# Design review: a helical minibinder for a mycobacterial phasin

## The starting design and how it sits

The starting design is an 86-residue, three-helix minibinder set against a largely helical phasin family protein from Mycobacterium. All structures and outcomes here come from computation, not measurement.

Target sequence: MSVEEPPSLGSLSDSTRQLQQWGREVPQDILKVNHGALNRWFLAAGQLVDAVNLQVAAASNLRINEGVVGSFQSARVTARNLNESADAIRQRLAEYAAFATALQEFSRAAYSAIQNADR

Starting binder: MSLYEILELLEKIKEYLEESMEKGIEKQKEEAKSAEDDEQVKKNKEFFEKIYDKLSDMKEFIEDFIEETKSDKSLEIIEEIEKLLS

Modelled complex:
Amino acid sequence: MSVEEPPSLGSLSDSTRQLQQWGREVPQDILKVNHGALNRWFLAAGQLVDAVNLQVAAASNLRINEGVVGSFQSARVTARNLNESADAIRQRLAEYAAFATALQEFSRAAYSAIQNADR
Amino acid sequence: MSLYEILELLEKIKEYLEESMEKGIEKQKEEAKSAEDDEQVKKNKEFFEKIYDKLSDMKEFIEDFIEETKSDKSLEIIEEIEKLLS
Repeated sequence: MSVEEPPSLGSLSDSTRQLQQWGREVPQDILKVNHGALNRWFLAAGQLVDAVNLQVAAASNLRINEGVVGSFQSARVTARNLNESADAIRQRLAEYAAFATALQEFSRAAYSAIQNADR
Repeated sequence: MSLYEILELLEKIKEYLEESMEKGIEKQKEEAKSAEDDEQVKKNKEFFEKIYDKLSDMKEFIEDFIEETKSDKSLEIIEEIEKLLS
């Protein structure tokens, strides 16, 4: 991804930050939100957190000790490049996990706000 | 921004590994000077094949998750939230 790209509208980290802000201070307009939508968001967030965390563990298990391939430099270069790739996968998955967690927390806070209004 | 981006990355890494195994194993065979080296070349091939299999397992898991949940649209949810709370 190019460093010169502008901050993308709806980027994963921007969305995560927005959800965290809303989770801390739930907008009053939440009372207009359909309960079915909140339930869907909470469910989807939970499933995504579970799936992503499993894949974070799988990516961590890709880590290679370069010594296991002996002294062949071509093999060590391959192992090093695979380690860098595994790190990139883990980083991207961590961004999804943070987003999913923020969505889950917001959905919970929003549901609670609606319940308090409804009694 | 979807899980499809992770699938693309996994596929590119698998392609890199396939190419590296084809070229790297040949280079290791040329560099091998002993019976111990020959055994290490064989172990390295088996080792990288295992890594390839792990990458395939991760890809399959994510594909199955998307199919079962229809849940590749997490970021579209934030757009829905913004519209409802705007």

Binder helix 1 follows the target helix from Asn81 to Tyr96. Helix 2 grips the target's Val68 to Phe72 segment, then runs past target Leu62 toward Gln47. Helix 3 rests on target Trp41 and Leu103. Below, residues belong to the binder unless marked as the target's, and each round mutates the incumbent, the best design so far.

## Around target Phe72, Ala58 and Trp41

Round 1 is Glu31Ile + Asn44Asp. Glu31 lies against target Phe72, and Asn44 hydrogen-bonds to the backbone of target Val69. The variant's predicted affinity, compared with the incumbent's, is far lower. No reliable binding arrangement emerges. Aspartate lacks asparagine's hydrogen-bond donor, a plausible cause, though Ile31 may contribute.

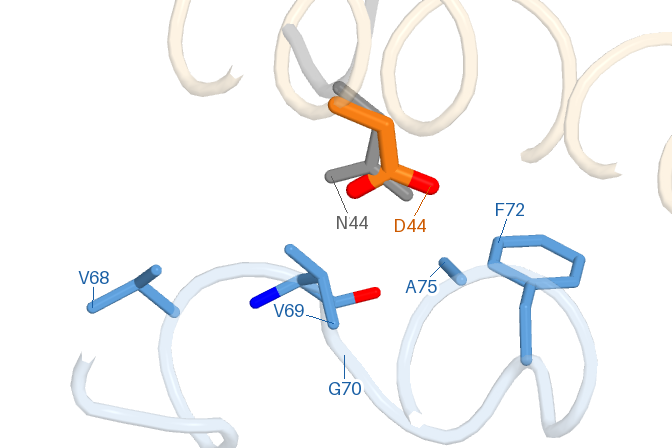
Asn44Asp overlaid on the earlier pose, with the old side chain gray, the new one orange, and target residues including Val69 and Phe72 blue. Here and below, any dashes link polar atoms that lie close in one sampled model; the description keeps to bonds found in a majority of the models.

Round 2 is Met1Leu + Met58Ile + Ile81Phe. Met1 touches target Ser11 and Tyr96; Met58, target Ala58, Ala59 and Leu62; Ile81, target Trp41 and Leu103. The mutations reduce predicted affinity. Phe81 adds target Leu19 and Phe106, but Leu1 loses a backbone hydrogen bond to target Tyr96 and Ile58 leaves target Leu62. The losses may outweigh the added packing.

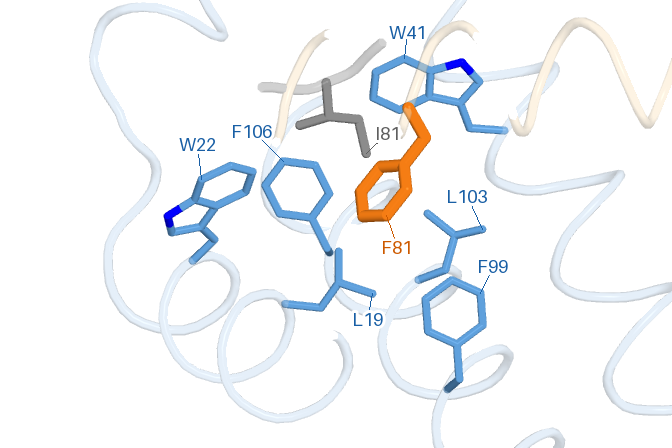
Ile81Phe among target Leu19, Trp41, Leu103 and Phe106.

Round 3 is Ile51Leu + Met58Lys + Ile62Val. Ile51 meets target Ile64, Met58 covers the patch around target Ala58, and Ile62 meets target Gln55. Modelled binding deteriorates sharply. Leu51 keeps its partner, while Lys58 and Val62 only graze the target. A charge on a nonpolar patch and a shorter neighbor probably loosen helix 2.

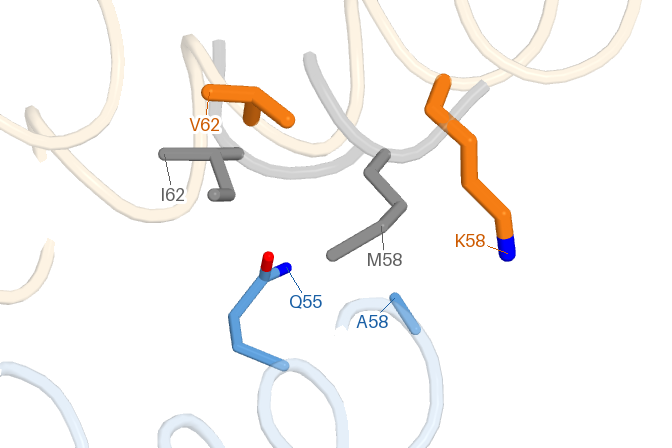
Met58Lys + Ile62Val near target Gln55 and Ala58, with the old binder overlaid on the new pose.

Round 4 is Ser74Asp + Ile81Met. Ser74 brushes target Leu48 and Phe99, while Ile81 rests on target Trp41 and Leu103. As far as predicted binding goes, the pair is detrimental. Asp74 reaches target Ala44 and Met81 adds target Phe99, so lost packing is not the explanation. Placing a carboxylate against nonpolar surface may be the cost.

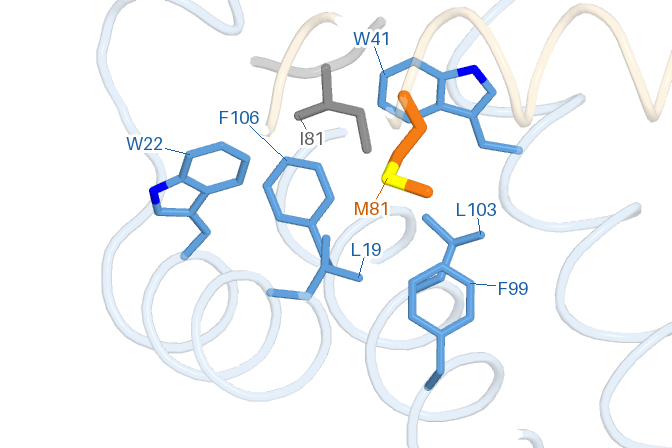
Ile81Met beside target Trp41, Phe99 and Leu103.

Round 5 is Asn44Trp + Ile78Tyr. Asn44 bonds to the target's Val69 backbone, and Ile78 has no lasting partner. This variant is predicted to bind much worse. Its placement is unresolved; tryptophan is probably too bulky to reproduce asparagine's close approach to the backbone.

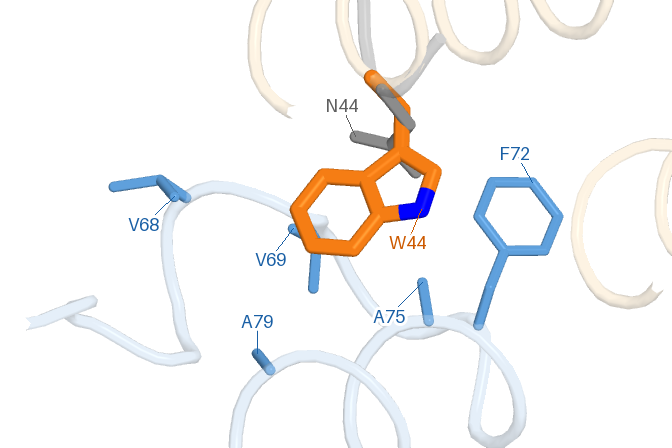
Asn44Trp overlaid on the earlier pose, near target Val69, Phe72 and Ala75.

## Along the target helix through Ile89

Round 6 is Ile6Tyr + Leu10Met + Phe65Ile. Ile6 contacts target Arg92; Leu10, target Ile89; Phe65, target Gln47, Leu48 and Ala51. Computed affinity is far lower than the incumbent's. Tyr6 hydrogen-bonds to the target's Arg92 backbone, but the binder shifts, Glu5 loses its salt bridge to that arginine, and Ile65 misses target Gln47. Extra bulk on helix 1 may disturb the fit.

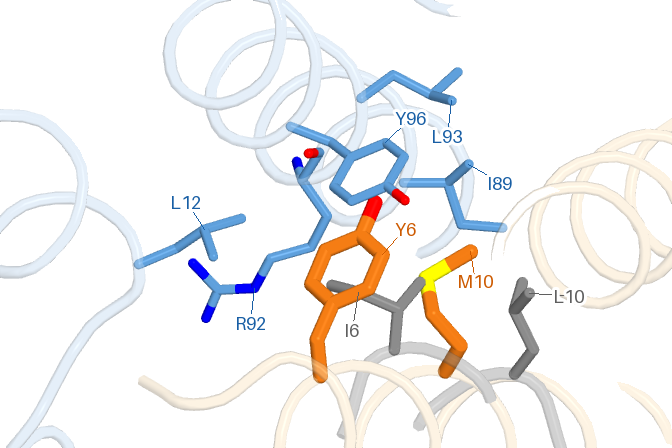
Ile6Tyr + Leu10Met near target Ile89, Arg92 and Tyr96, with the old binder overlaid on the new pose.

Round 7 is Ile13Tyr + Gly24Ser + Ile51Phe. Ile13 lies on target Ser85 and Ile89, Gly24 skims target Ser74, and Ile51 meets target Ile64. The mutations enhance predicted affinity, and all three are carried forward. Phe51 spans target Leu62, Ile64, Leu82 and Ala86, while Ser24 hydrogen-bonds to target Thr78 and the target's Ser74 backbone. Tyr13 keeps the old partners. Fuller nonpolar packing is a likely contributor, although no mutation is isolated.

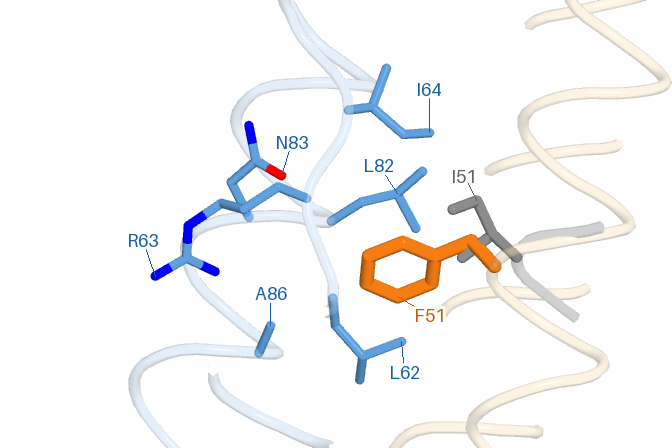
Ile51Phe among target Leu62, Ile64, Leu82 and Ala86.

Round 8 is Leu3Ile + Lys54Thr + Lys73Leu. Leu3 touches target Leu48, Lys54 touches target Leu62, and Lys73 has no regular contact. Predicted binding deteriorates. Ile3 switches to target Tyr96, Thr54 keeps its partner, and Leu73 finds target Ala44, Ala45 and Leu48. These contacts do not explain the decline.

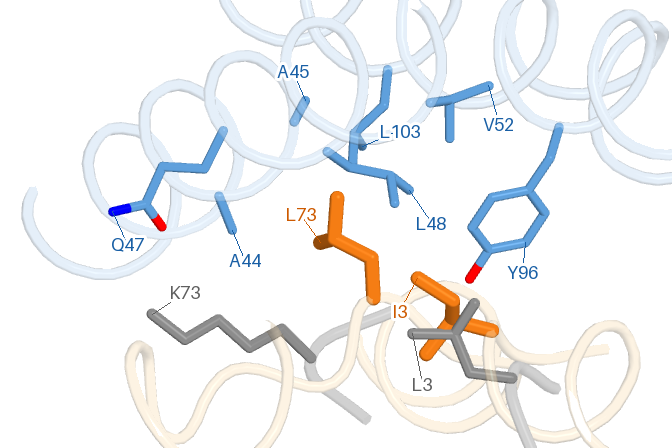
Lys73Leu + Leu3Ile with target Ala44, Ala45, Leu48 and Tyr96.

Round 9 is Leu10Lys + Leu55Tyr. The leucines sit against target Ile89 and Leu62, respectively. For modelled binding, the pair is strongly detrimental. Lys10 scarcely reaches target Ile89, and Tyr55 leaves its old partner for that isoleucine. This nonpolar stretch probably accommodates a charge or a large polar ring poorly.

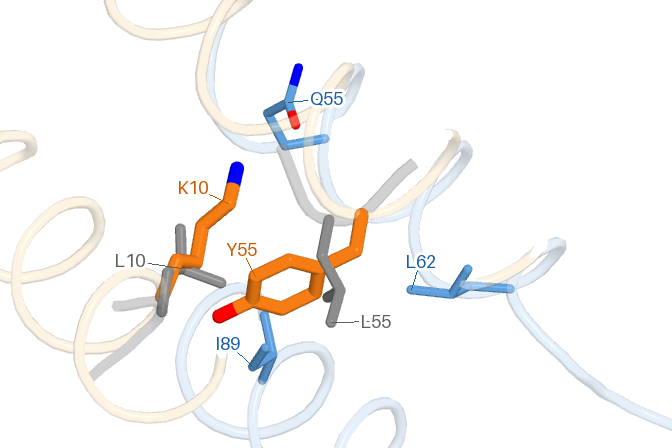
Leu55Tyr + Leu10Lys near target Gln55, Leu62 and Ile89.

Round 10 is Leu9Tyr + Leu75Tyr + Ile81Met. Leu9 contacts target Arg92, Leu75 has no stable partner, and Ile81 contacts target Trp41 and Leu103. The variant is expected to bind about the same, so the incumbent stays. Tyr9 adds target Pro7, Leu9 and Ile89, Met81 adds target Ala45, and Tyr75 remains unengaged. The wider contact brings no evident benefit.

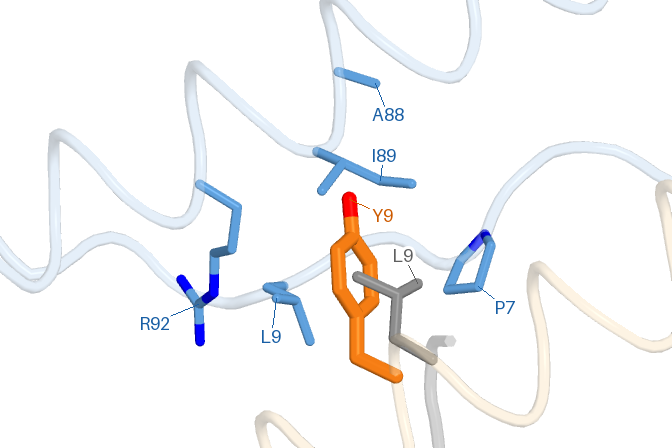
Leu9Tyr beside target Pro7, Leu9, Ile89 and Arg92.

## Target Val69 and the helix through Ala51

Round 11 is Asn44Ile + Lys73Leu + Leu85Met. Asn44 holds the target's Val69 backbone, Lys73 has no settled contact, and Leu85 lies on target Trp22. Predicted affinity is far below the incumbent's. The complex has no dependable geometry. Isoleucine's inability to form a side-chain hydrogen bond is the leading suspect.

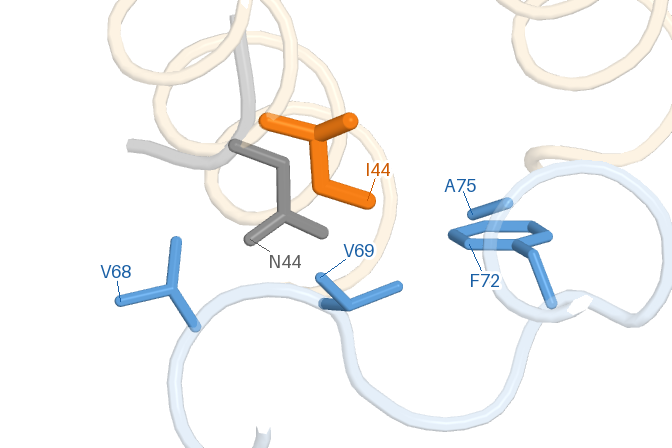
Asn44Ile with target Val68, Val69, Phe72 and Ala75.

Round 12 is Leu3Phe + Met21Arg + Lys27Phe. The old residues touch target Leu48, Leu82 and Ser74, respectively. The mutations reduce computed affinity. Phe3 adds target Ala51, Val52 and Tyr96, and Phe27 keeps its partner, but Arg21 merely brushes target Thr78. Losing nonpolar cover on target Leu82 may outweigh the gains.

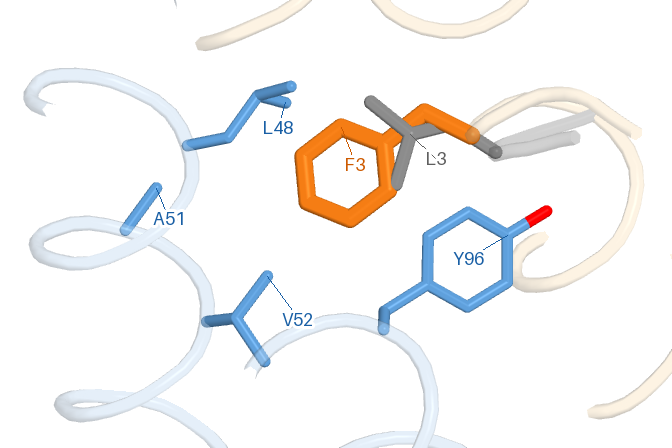
Leu3Phe among target Leu48, Ala51, Val52 and Tyr96.

Round 13 is Leu17Val + Phe61Tyr + Ser74Thr. Leu17 meets target Leu82 and Ser85; Phe61 covers target Ala51, Leu54 and Gln55; Ser74 has no persistent contact. Predicted binding improves, making this the incumbent. Val17 retains target Leu82 and Tyr61 keeps the same partners, while Thr74 rests on target Ala44 and hydrogen-bonds to target Gln47. Threonine's methyl and hydroxyl plausibly suit that mixed surface, though credit belongs to the set.

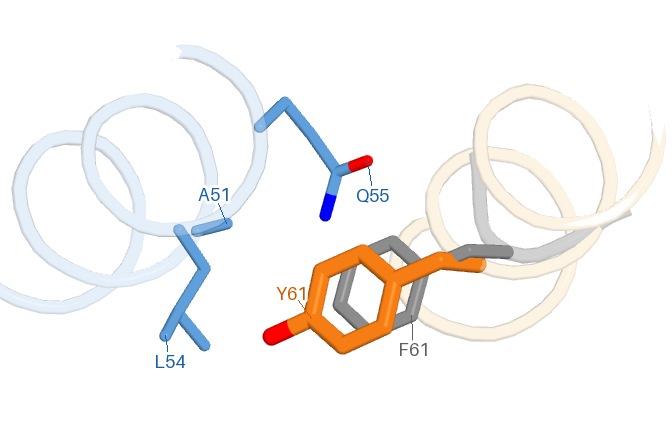
Phe61Tyr against target Ala51, Leu54 and Gln55.

Round 14 is Phe47Ile + Ile77Ala. Phe47 touches target Val68, and Ile77 touches target Arg40, Trp41 and Ala44. As far as predicted binding goes, the pair is beneficial, and both are kept. Ile47 settles on target Ile64, Ala77 makes only glancing contact, and Glu80 gains a hydrogen bond to target Trp41. Smaller side chains may let the helices seat better.

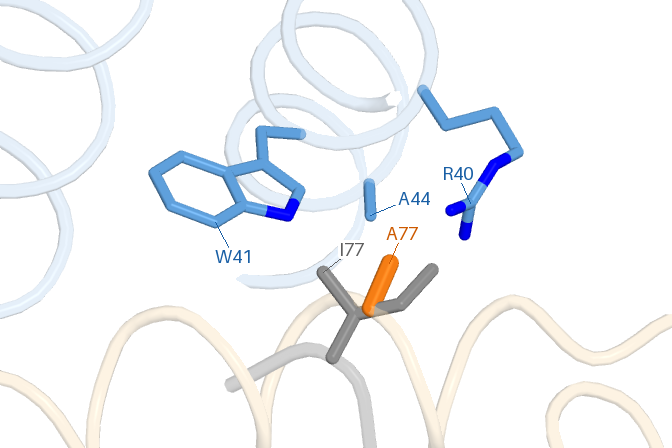
Ile77Ala beside target Arg40, Trp41 and Ala44.

## The target surface from Leu62 to Ala86

Round 15 is Ala32Pro + Asn44Gly + Phe51Tyr. Ala32 grazes target Phe72, Asn44 bonds to target Val69, and Phe51 sits among target Leu62, Ile64, Leu82 and Ala86. The variant is predicted to bind far worse. Tyr51 keeps that packing and hydrogen-bonds to the target backbone at Leu82 and Ala86, but Pro32 disengages and Gly44 loses the bond to target Val69. That loss is the likeliest cause, given the earlier results at position 44.

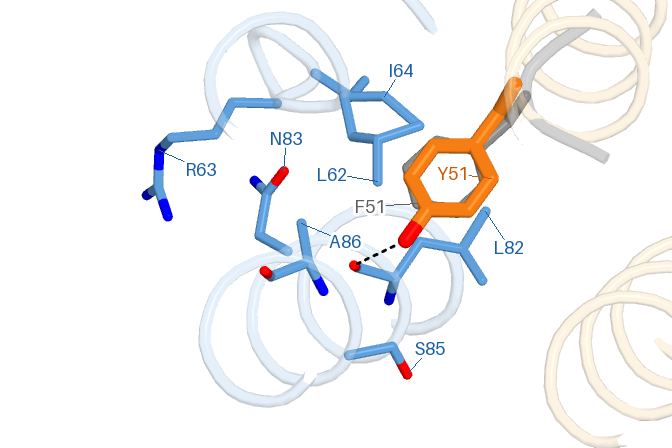
Phe51Tyr among target Leu62, Ile64, Leu82 and Ala86.

Round 16 is Ser24Gly + Val41Ile. Ser24 hydrogen-bonds to target Ser74 and Thr78, and Val41 lies against target Phe72. Computed affinity is about the same, and the incumbent stands. Gly24 gives up those bonds while Ile41 keeps its partner. Unless Ile41 compensates, the serine's bonds appear to contribute little.

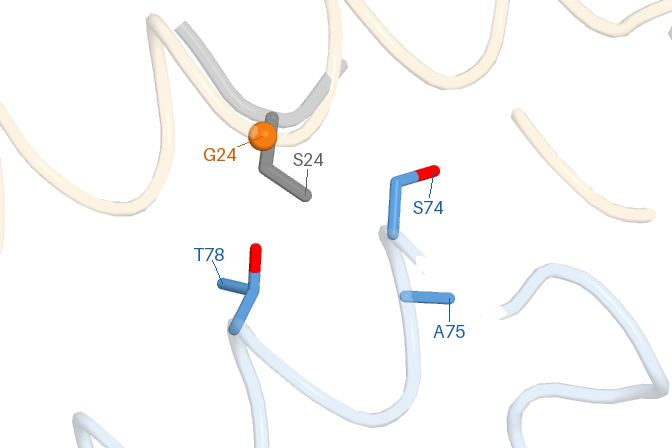
Ser24Gly near target Ser74, Ala75 and Thr78.

Round 17 is Ser24Asp + Glu80Tyr. Ser24 bonds to target Ser74 and Thr78; Glu80 forms a salt bridge with target Arg40 and a hydrogen bond with target Trp41. The mutations reduce predicted affinity. Asp24 still bonds to the same residues, whereas Tyr80 retains only packing against target Trp41. Losing glutamate's polar interactions, or partly burying aspartate, could explain the drop.

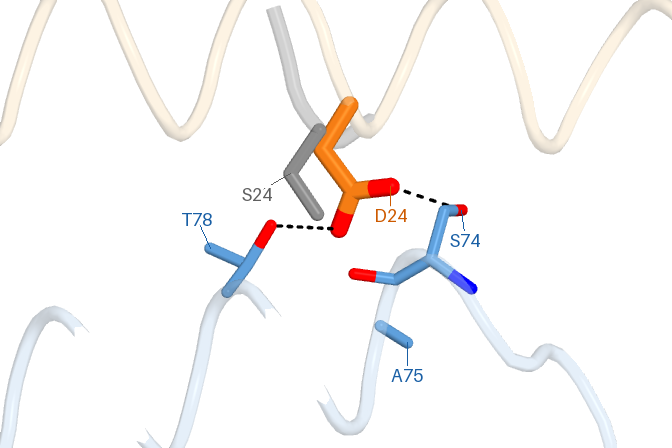
Ser24Asp near target Ser74, Ala75 and Thr78.

Round 18 is Glu8Val + Ser20Gln + Ile47Leu. Glu8 has no consistent partner, Ser20 skims target Thr78 and Leu82, and Ile47 rests on target Ile64. Modelled binding deteriorates. Val8 stays unengaged and Gln20 hydrogen-bonds to target Asn81, but Leu47 makes only faint contact. Leucine's different branching may fit this spot less snugly.

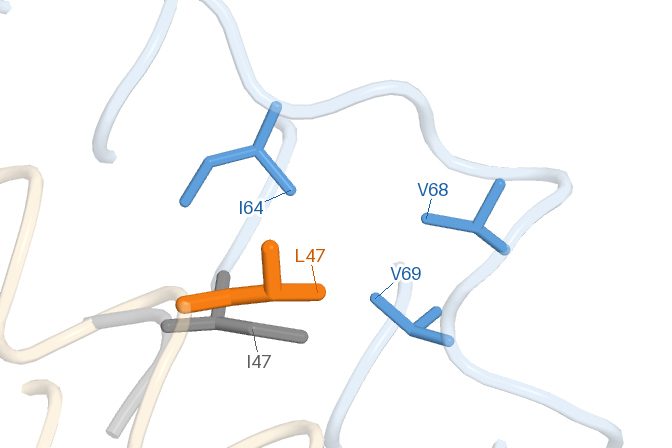
Ile47Leu beside target Ile64, Val68 and Val69.

Round 19 is Glu31Pro + Asn44Lys. Glu31 contacts target Phe72, and Asn44 bonds to the target's Val69 backbone. For predicted binding, the pair is severely detrimental. The binder adopts another pose, with Pro31 disengaged and Lys44 against target Asp29. Lysine probably cannot replace asparagine's fit, and proline may distort the end of helix 1.

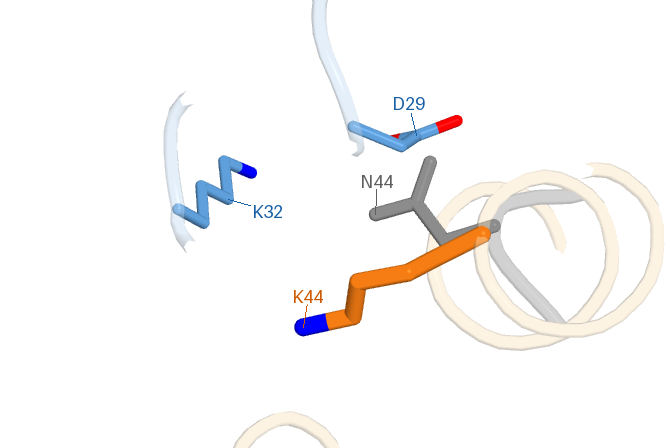
Asn44Lys near target Asp29 and Lys32, with the old binder overlaid on the new pose.

## The interface as a whole

The best design comes from round 14 and is predicted to bind far better than the start, with a confidently modelled interface. It carries Ile13Tyr + Leu17Val + Gly24Ser + Phe47Ile + Ile51Phe + Phe61Tyr + Ser74Thr + Ile77Ala.

Final binder: MSLYEILELLEKYKEYVEESMEKSIEKQKEEAKSAEDDEQVKKNKEIFEKFYDKLSDMKEYIEDFIEETKSDKTLEAIEEIEKLLS

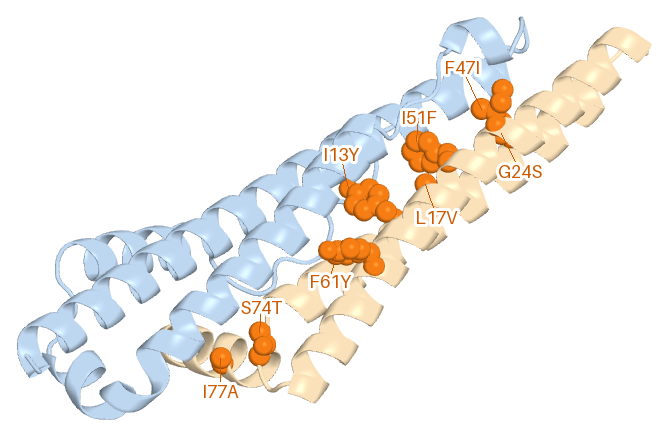
The final complex, with the target pale blue, the binder pale orange, and side chains that differ from the start as orange spheres.

The predictions most consistently favor keeping Asn44, a compact amide bonded to the target's Val69 backbone. Every variant replacing it fares far worse, although each also carries other mutations. Along helices 1 and 2, they favor nonpolar side chains: Phe51 between target Ile64 and Leu82, Ile47 beside it, Leu55 on target Leu62, Met58 over target Ala58, and Leu10 and Met21 facing the target's Leu82 to Ile89 stretch. Tyrosine is accommodated at 13 and 61, and serine or glycine appears adequate at 24.

On helix 3, the favored combination is a small, neutral hydrogen-bonding residue at 74, alanine at 77, glutamate at 80 for target Arg40 and Trp41, and aliphatic residues at 81, 84 and 85 around target Trp22 and Trp41.

These preferences are inferred from grouped mutations. With that limit, the predictions argue against charges at 10, 21, 24, 58 and 74, large rings at 6 and 55, and trading established contacts for extra bulk elsewhere.